Q: The target is the thiamine biosynthesis protein ThiS from Leptospirillum: MDPEIHLSIPHPERTLTVVNHQTGTTLHLKPVKTVQALLRVLGLTPETVLVIQEDALLCDDDPLDPERPVEVRPVISGGSRP

The starting design is an 86-residue minibinder: SIVAELFSLMQEEFKDDGFKMELDEKNGIIKVTPEDESLNIIFTYTIDKNLNLNAKMKADEKYRKPALRQFQEIAFFIVKFLDSLQ

Folding the sequences together gives this model.
């Protein structure tokens, strides 16, 4: 992508950190407040992943804290993750 | 074996949930089905030799939400066990 595509000044405190420890990848997304919204942004169905925050499983309609990292752990062999 | 130990722990942890479990130790497969067979729910957990979990579920649409919750709770238990081995 174009390194100068930052059309507005980034607000680092405004990003949600999403980690996948299986692949060692980290994503920075616009904040969302529910697991359903997170999965919609990632294009994932709930049965393919576990969503974990603060060592607790979050269920599909649970809120999440956008100020804390969230782990997405694949549980179906889905190949490479973003 | 690791899968047999996991299976024993799973049976104890989830014994009151209304599900029964079967182990195919050779292939690393744990199958979970409701005691009420009319529910037509199946969870399949496969642990490969690298301790990666592949988890699948089938459930009738009318039970999908409660089935998904149980499916994910069991999968979470499994990944916590597998992670503890590393």

Where do they meet?

A: The structures and outcomes here all come from computer prediction, not from experiments. The binder's second helix lies across the target's Pro46 and Glu47, in a helix, and a hydrophobic patch formed by Leu50, Ile52 and Leu57. The binder's fourth strand makes a backbone hydrogen bond with target Val75. Around the edges, binder Arg64, Lys65 and Asp83 form salt bridges with target Glu47, Asp61 and Arg73, respectively.

Q: What does the first trial, Gln72→Glu/Glu73→Gly, do?

A: It is predicted to impair binding severely. Binder Gln72, in the second helix, hydrogen-bonds to the backbone of target Pro46 and touches Leu50, while Glu73 only grazes Leu57. The variant has no reliable placement on the target. Glutamate cannot donate a hydrogen bond as glutamine does, and glycine tends to loosen helices, so either could be responsible.

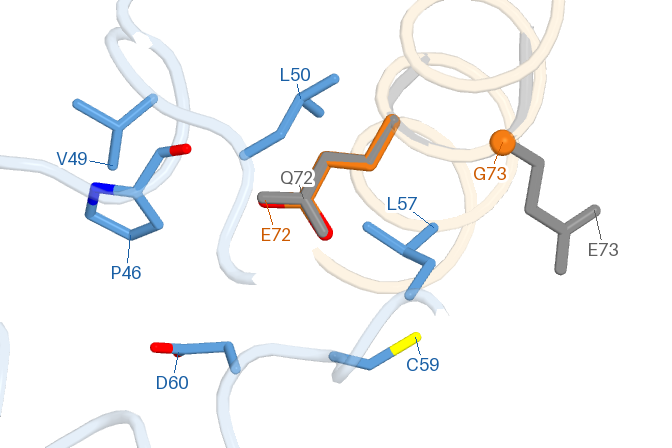
Gln72→Glu/Glu73→Gly overlaid on the earlier pose near target Pro46, Leu50 and Leu57, with old side chains gray, new ones orange and target residues blue. Throughout, dashed lines are the polar contacts of just the one model drawn; the description keeps to bonds found in a majority of the models.

Q: What about Leu68→Phe/Phe76→Ser?

A: This ranks far worse, and its binding mode is uncertain. On the same helix, Leu68 rests against target Pro46 and Glu47, and Phe76 covers Leu50, Ile52, Ala56 and Leu57. A small, polar serine would probably leave that patch uncovered, though the bulkier residue at 68 may also contribute.

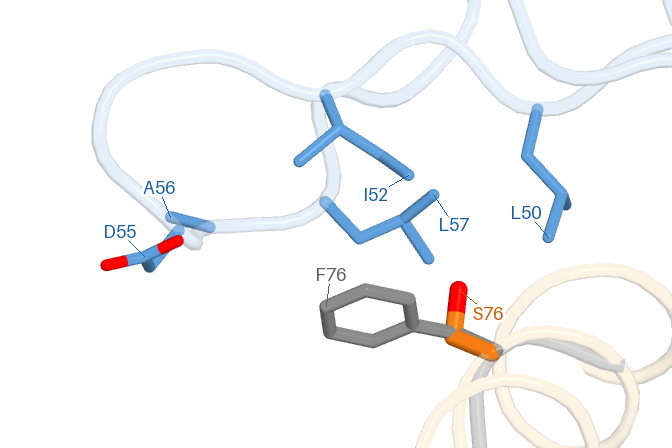
Phe76→Ser overlaid on the earlier pose beside target Leu50, Ile52 and Leu57.

Q: And Glu73→Lys alone?

A: It is predicted to improve binding, and becomes the best design so far. Lysine only brushes target Leu57, as glutamate did, so direct contacts don't explain the gain. The loop there carries Asp55, Asp60, Asp61 and Asp62, and may prefer lysine nearby to another acid.

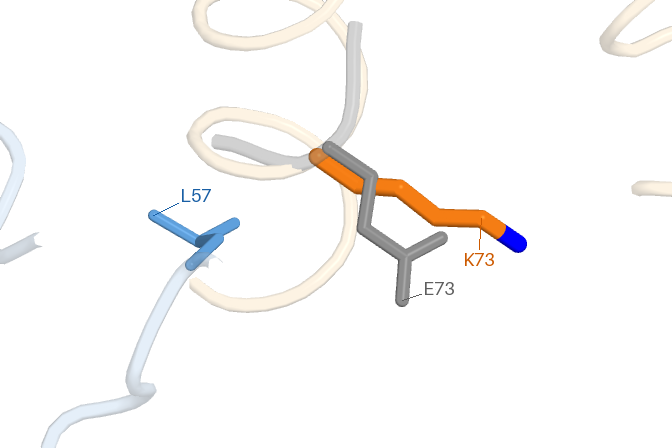
Glu73→Lys next to target Leu57.

Q: With Lys73 carried forward, how does Ala55→Ile/Phe76→Leu fare?

A: It is expected to be a much weaker binder, with no dependable pose. Binder Ala55, in the fourth strand, touches target Val75 and makes the backbone hydrogen bond with it. A branched isoleucine might crowd that pairing, while leucine offers the hydrophobic patch less surface than Phe76. The two effects can't be separated.

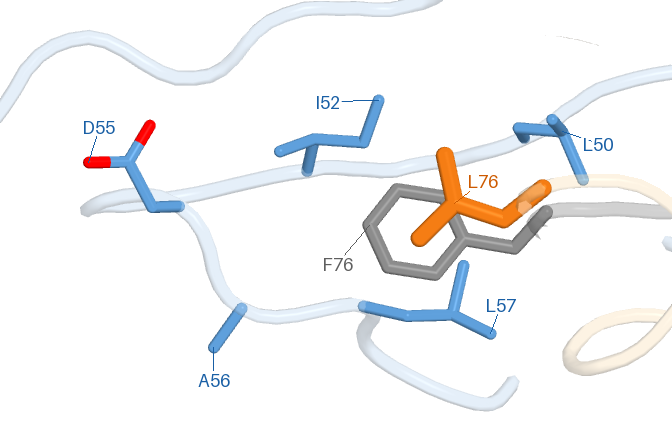
Phe76→Leu facing target Leu50, Ile52 and Leu57.

Q: What happens with Gln72→Leu?

A: It is predicted to be very damaging, and the complex is no longer modelled with confidence. Leucine could suit target Leu50, but its side chain cannot hydrogen-bond to the Pro46 backbone. In this design, that polar anchor appears to matter.

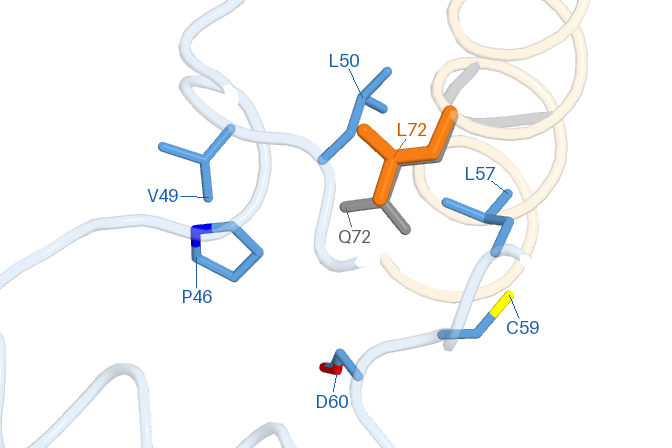
Gln72→Leu overlaid on the earlier pose near target Pro46 and Leu50.

Q: How does Phe19→Tyr compare?

A: It ranks about the same and is not kept. Position 19, in the binder's first strand, makes no consistent contact with the target as either residue. A salt bridge appears elsewhere, between binder Arg69 and target Asp61, without shifting the ranking.

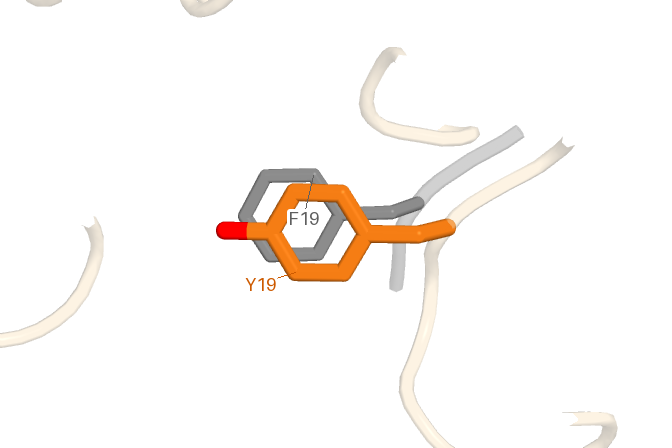
Phe19→Tyr, with no target residue close enough to draw.

Q: And Lys73→Arg?

A: That ranks worse. Arginine keeps the positive charge and the same marginal contact with target Leu57. Charge alone therefore doesn't account for the preference for lysine, and the contacts offer no explanation.

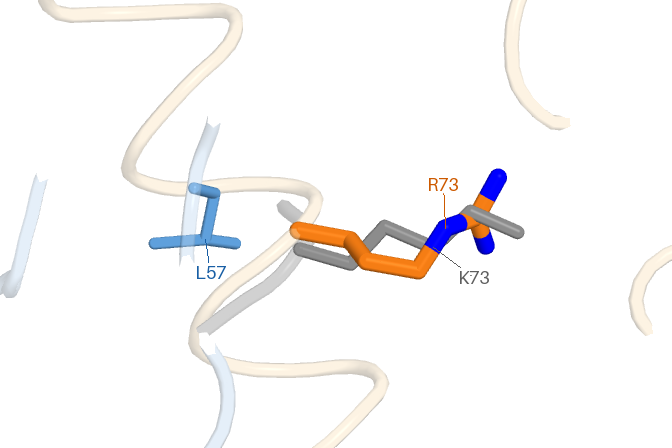
Binder Lys73→Arg next to target Leu57.

Q: What comes of Val32→Ile/Gln72→Leu?

A: A much weaker binder is expected, with no trustworthy pose. Val32, in the binder's second strand, has no regular contact with the target. Adding a methyl group there does not make up for Leu72, which again removes the hydrogen bond to target Pro46.

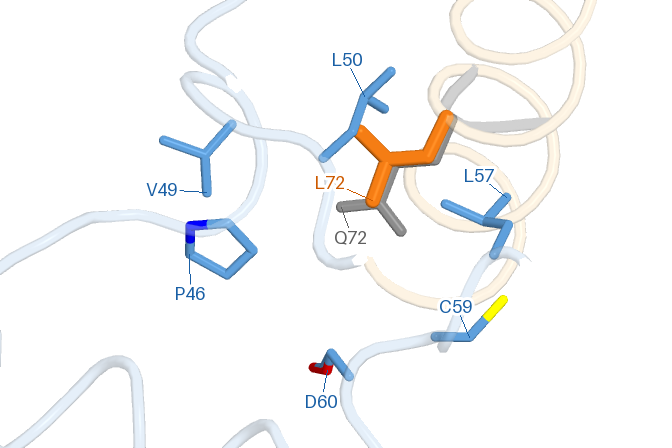
Gln72→Leu overlaid on the earlier pose among target Pro46, Val49 and Leu50.

Q: What does Leu68→Lys do?

A: It is predicted to impair binding greatly, leaving the binder's position uncertain. Lysine might seem a match for target Glu47, but Leu68 lies against both that residue and the Pro46 ring. This single mutation suggests the spot needs leucine's nonpolar shape more than an opposite charge.

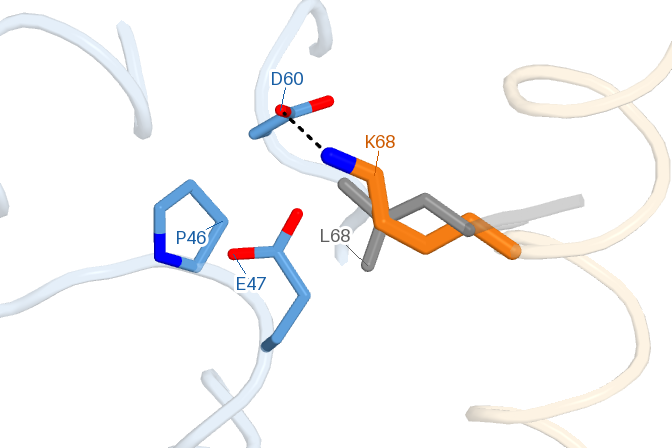
Leu68→Lys near target Pro46, Glu47 and Asp60.

Q: How about Phe71→Tyr/Val79→Tyr?

A: The pair is predicted to be tolerated but no better, so it is not kept. Both sit in the second helix. Tyr71 retains phenylalanine's contact with target Glu47 and adds a hydrogen bond to its backbone. Tyr79 keeps valine's contacts with target Leu50 and Arg73 and also reaches Ile52. Binder Met57 now touches Glu47, and binder Arg69 pairs with Asp61. However, binder Gln72 leaves Leu50, and binder Asp83 loses its salt bridge to Arg73. The gains and losses may cancel.

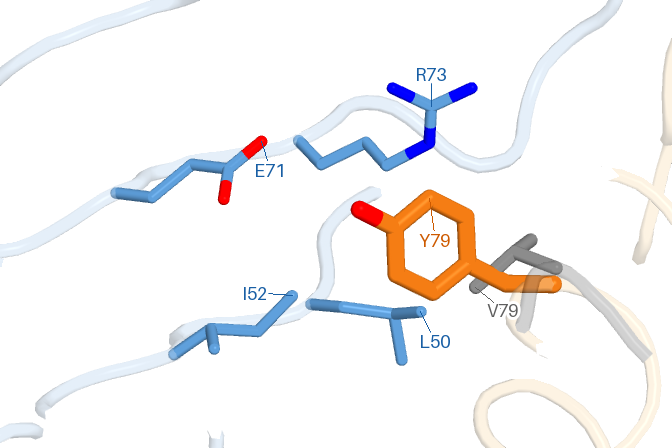
Val79→Tyr beside target Leu50, Ile52, Glu71 and Arg73.

Q: And Leu68→Ile/Gln72→Asn?

A: It ranks far worse. Ile68 still meets target Pro46 and Glu47, and Asn72 still touches Leu50 and hydrogen-bonds to the Pro46 backbone, so the contacts don't explain the drop. Both residues suit helices less well than those they replace, which may play a part.

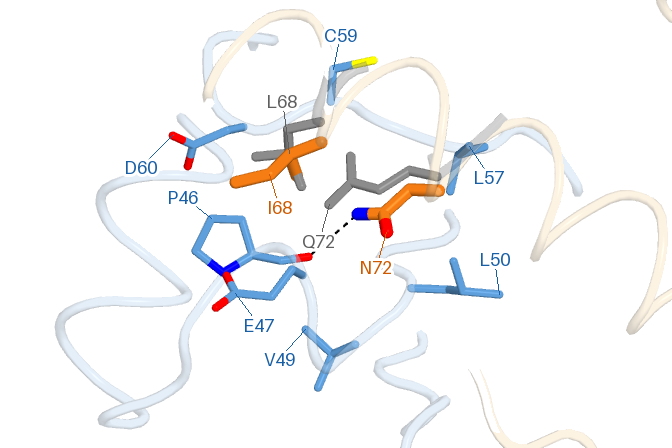
Leu68→Ile/Gln72→Asn near target Pro46, Glu47 and Leu50.

Q: What is the outcome for Asn54→Arg/Phe76→Pro?

A: Binding is predicted to suffer badly, and no convincing complex emerges. Binder Asn54, in the fourth strand, hydrogen-bonds to the backbone of target Ser77, a link arginine may not keep. Proline removes the aromatic ring from the hydrophobic patch and probably distorts the helix too.

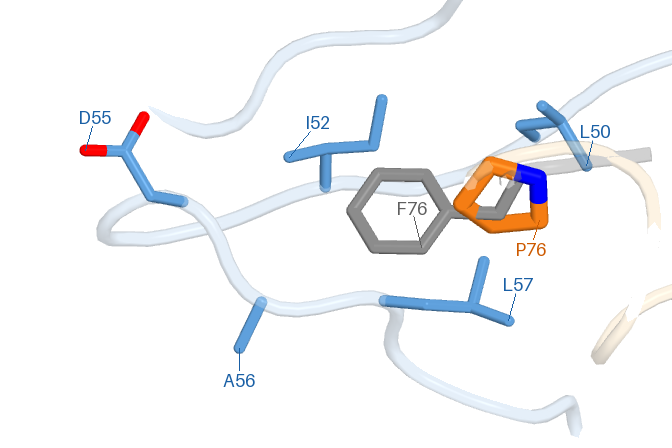
Phe76→Pro overlaid on the earlier pose near target Leu50, Ile52 and Leu57.

Q: What about Leu68→Tyr/Arg69→Val?

A: This is expected to be a far weaker binder, and its placement is unreliable. Tyrosine may be too large for leucine's place against target Pro46 and Glu47. Its neighbor in the helix, Arg69, touches target Cys59, and valine gives up both reach and positive charge beside that acidic loop.

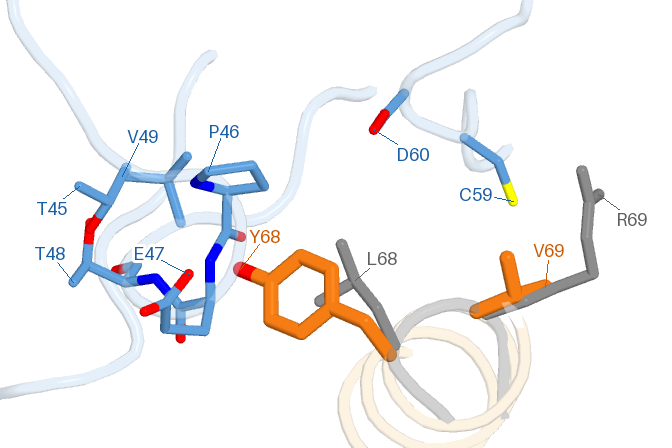
Leu68→Tyr/Arg69→Val overlaid on the earlier pose near target Pro46, Glu47 and Cys59.

Q: And Arg64→Met/Leu68→Phe?

A: The combination is predicted to be highly damaging, with no well-defined pose. Methionine cannot form the salt bridge that binder Arg64, in the second helix, makes with target Glu47. Phenylalanine again puts a bulky ring in Leu68's place by Pro46. Either change could disturb the fit around Glu47.

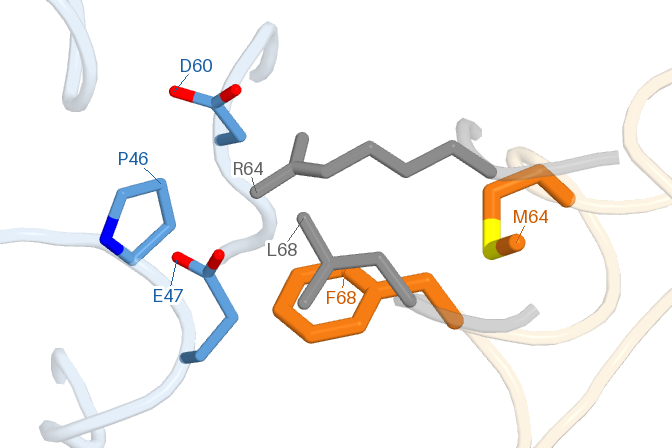
Arg64→Met/Leu68→Phe near target Pro46, Glu47 and Asp60.

Q: How does Asn54→Arg/Leu68→Arg do?

A: It ranks much worse. Arg54 trades the hydrogen bond with target Ser77 for contact with Ile76. Arg68 still touches target Pro46 and Glu47 and adds salt bridges to Glu47 and Asp60, while binder Arg69 pairs with Asp61. The new charge pairs apparently can't offset losing leucine's fit, the Ser77 bond, or both.

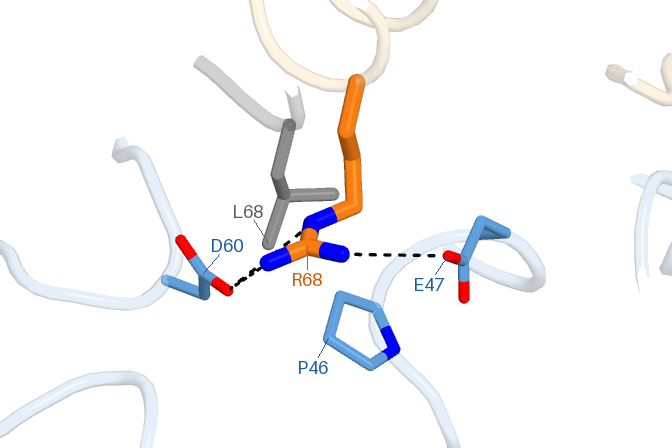
Leu68→Arg near target Pro46, Glu47 and Asp60.

Q: What happens with Phe71→Tyr/Gln72→Leu?

A: It is expected to be a much stronger binder, and is now the best design so far. Tyr71 stays against target Glu47 and hydrogen-bonds to its backbone. Leu72 gives up the bond to Pro46 but keeps contact with Leu50. Elsewhere, binder Leu53 gains contact with Val75, Met57 with Glu47, and Arg69 forms a salt bridge with Asp62. Binder Ala75 loses touch with Leu50, and Phe76 with Ala56.

Leu72 ranked far worse without Tyr71, so its effect depends on that neighbor. A plausible reading is that tyrosine supplies a replacement anchor to the target backbone, freeing position 72 to be hydrophobic. No trial tests Tyr71 alone.

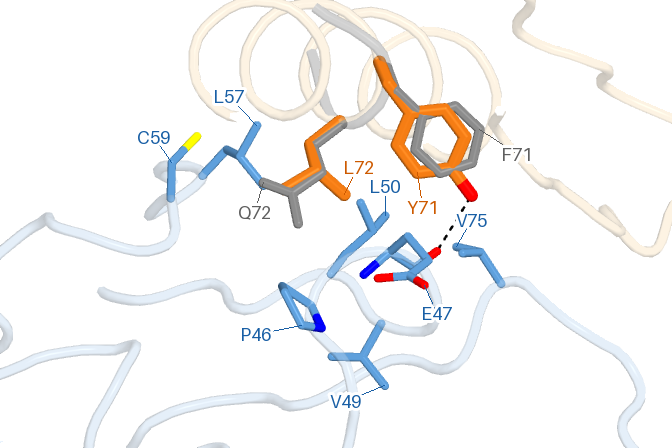
Phe71→Tyr/Gln72→Leu near target Pro46, Glu47 and Leu50.

Q: With Tyr71, Leu72 and Lys73 in place, what does Ala55→Trp/Asp83→Glu do?

A: It is predicted to impair binding sharply. Trp55 touches target Thr48, Val49 and Leu50 as well as Val75, but loses alanine's backbone hydrogen bond to Val75. Binder Leu53 also leaves Val75, and Met57 leaves Glu47, suggesting that the large ring pushes the strand away. Glu83, in the second helix, keeps the salt bridge with target Arg73.

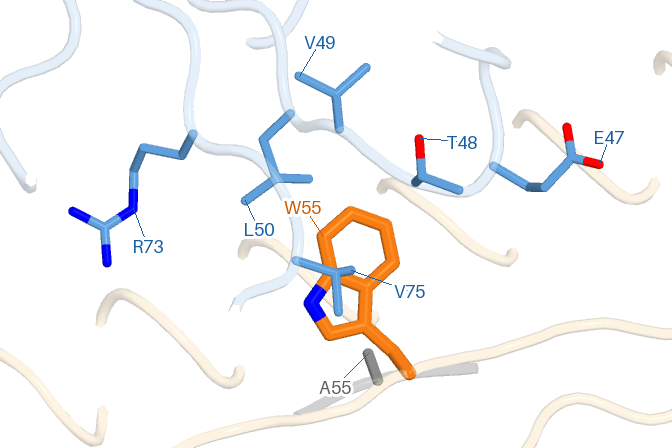
Ala55→Trp among target Thr48, Val49, Leu50 and Val75.

Q: And Tyr63→Asn?

A: The ranking is essentially unchanged, and the mutation is not kept. Although position 63 belongs to the second helix, neither side chain engages the target consistently, which may be why the swap matters little.

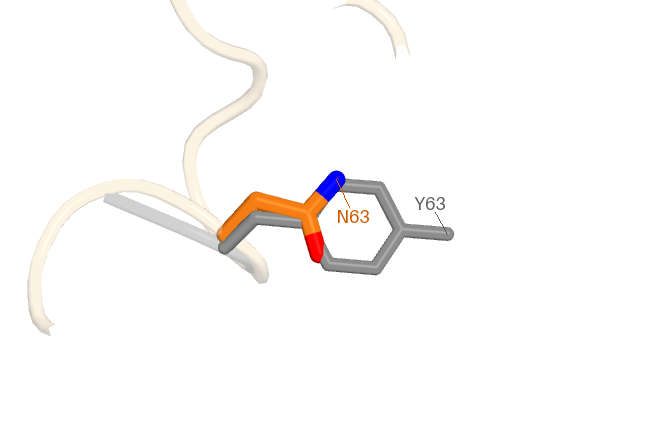
Tyr63→Asn, with no target residue within drawing range.

Q: What about Asp83→Glu by itself?

A: A weaker binder is expected. The salt bridge to target Arg73 persists, so the contacts don't show why, though the longer, more flexible glutamate may hold it less well. The drop is smaller than with Ala55→Trp included, which suggests tryptophan carries a cost of its own.

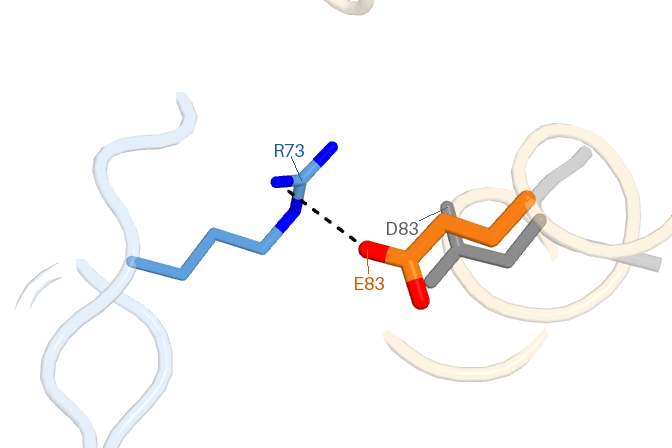
Asp83→Glu facing target Arg73.

Q: Which design comes out best overall?

A: The one carrying Phe71→Tyr/Gln72→Leu/Glu73→Lys. It ranks far better than the starting design, and its interface is predicted with confidence.

Its sequence is: SIVAELFSLMQEEFKDDGFKMELDEKNGIIKVTPEDESLNIIFTYTIDKNLNLNAKMKADEKYRKPALRQYLKIAFFIVKFLDSLQ

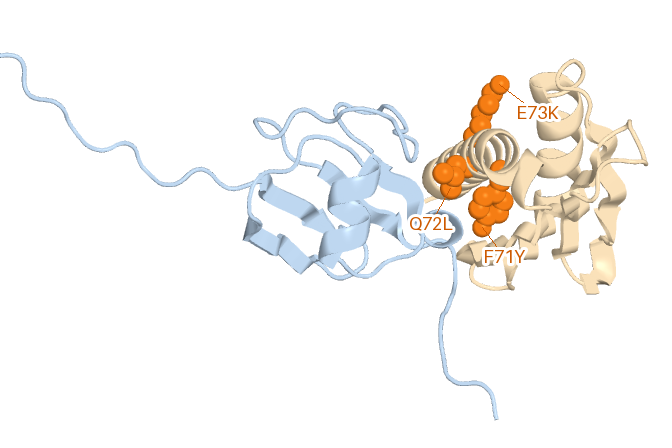
The whole final complex, with the target pale blue, the binder pale orange and side chains that differ from the start as orange spheres.

Q: So what does this target want from a binder?

A: The predictions favor a helix with a hydrophobic face: Leu68 against target Pro46 and Glu47, and Leu72, Phe76 and Val79 around Leu50, with Phe76 extending to Ile52 and Leu57. They also favor a hydrogen bond to the target backbone at Pro46 or Glu47. Binder Gln72 can provide one, but Tyr71 combined with Leu72 ranks much better.

On the binder's strand, the favored arrangement keeps a small Ala55 paired with target Val75, Leu53 and Met57 as nonpolar support, and Asn54 bonded to target Ser77. At the rim, binder Arg64 meets target Glu47, and binder Arg69 meets Asp61 and Asp62. Aspartate is preferred to glutamate at binder position 83, opposite target Arg73, and lysine to either glutamate or arginine at binder position 73.

The predictions argue against Leu72 without Tyr71, a charge at 68 and bulk at 55. Every variant that replaces Leu68 or Phe76 ranks far worse, although only Leu68→Lys is tested alone. Extra contacts or salt bridges are not enough to improve predicted binding when they come at the expense of this close fit.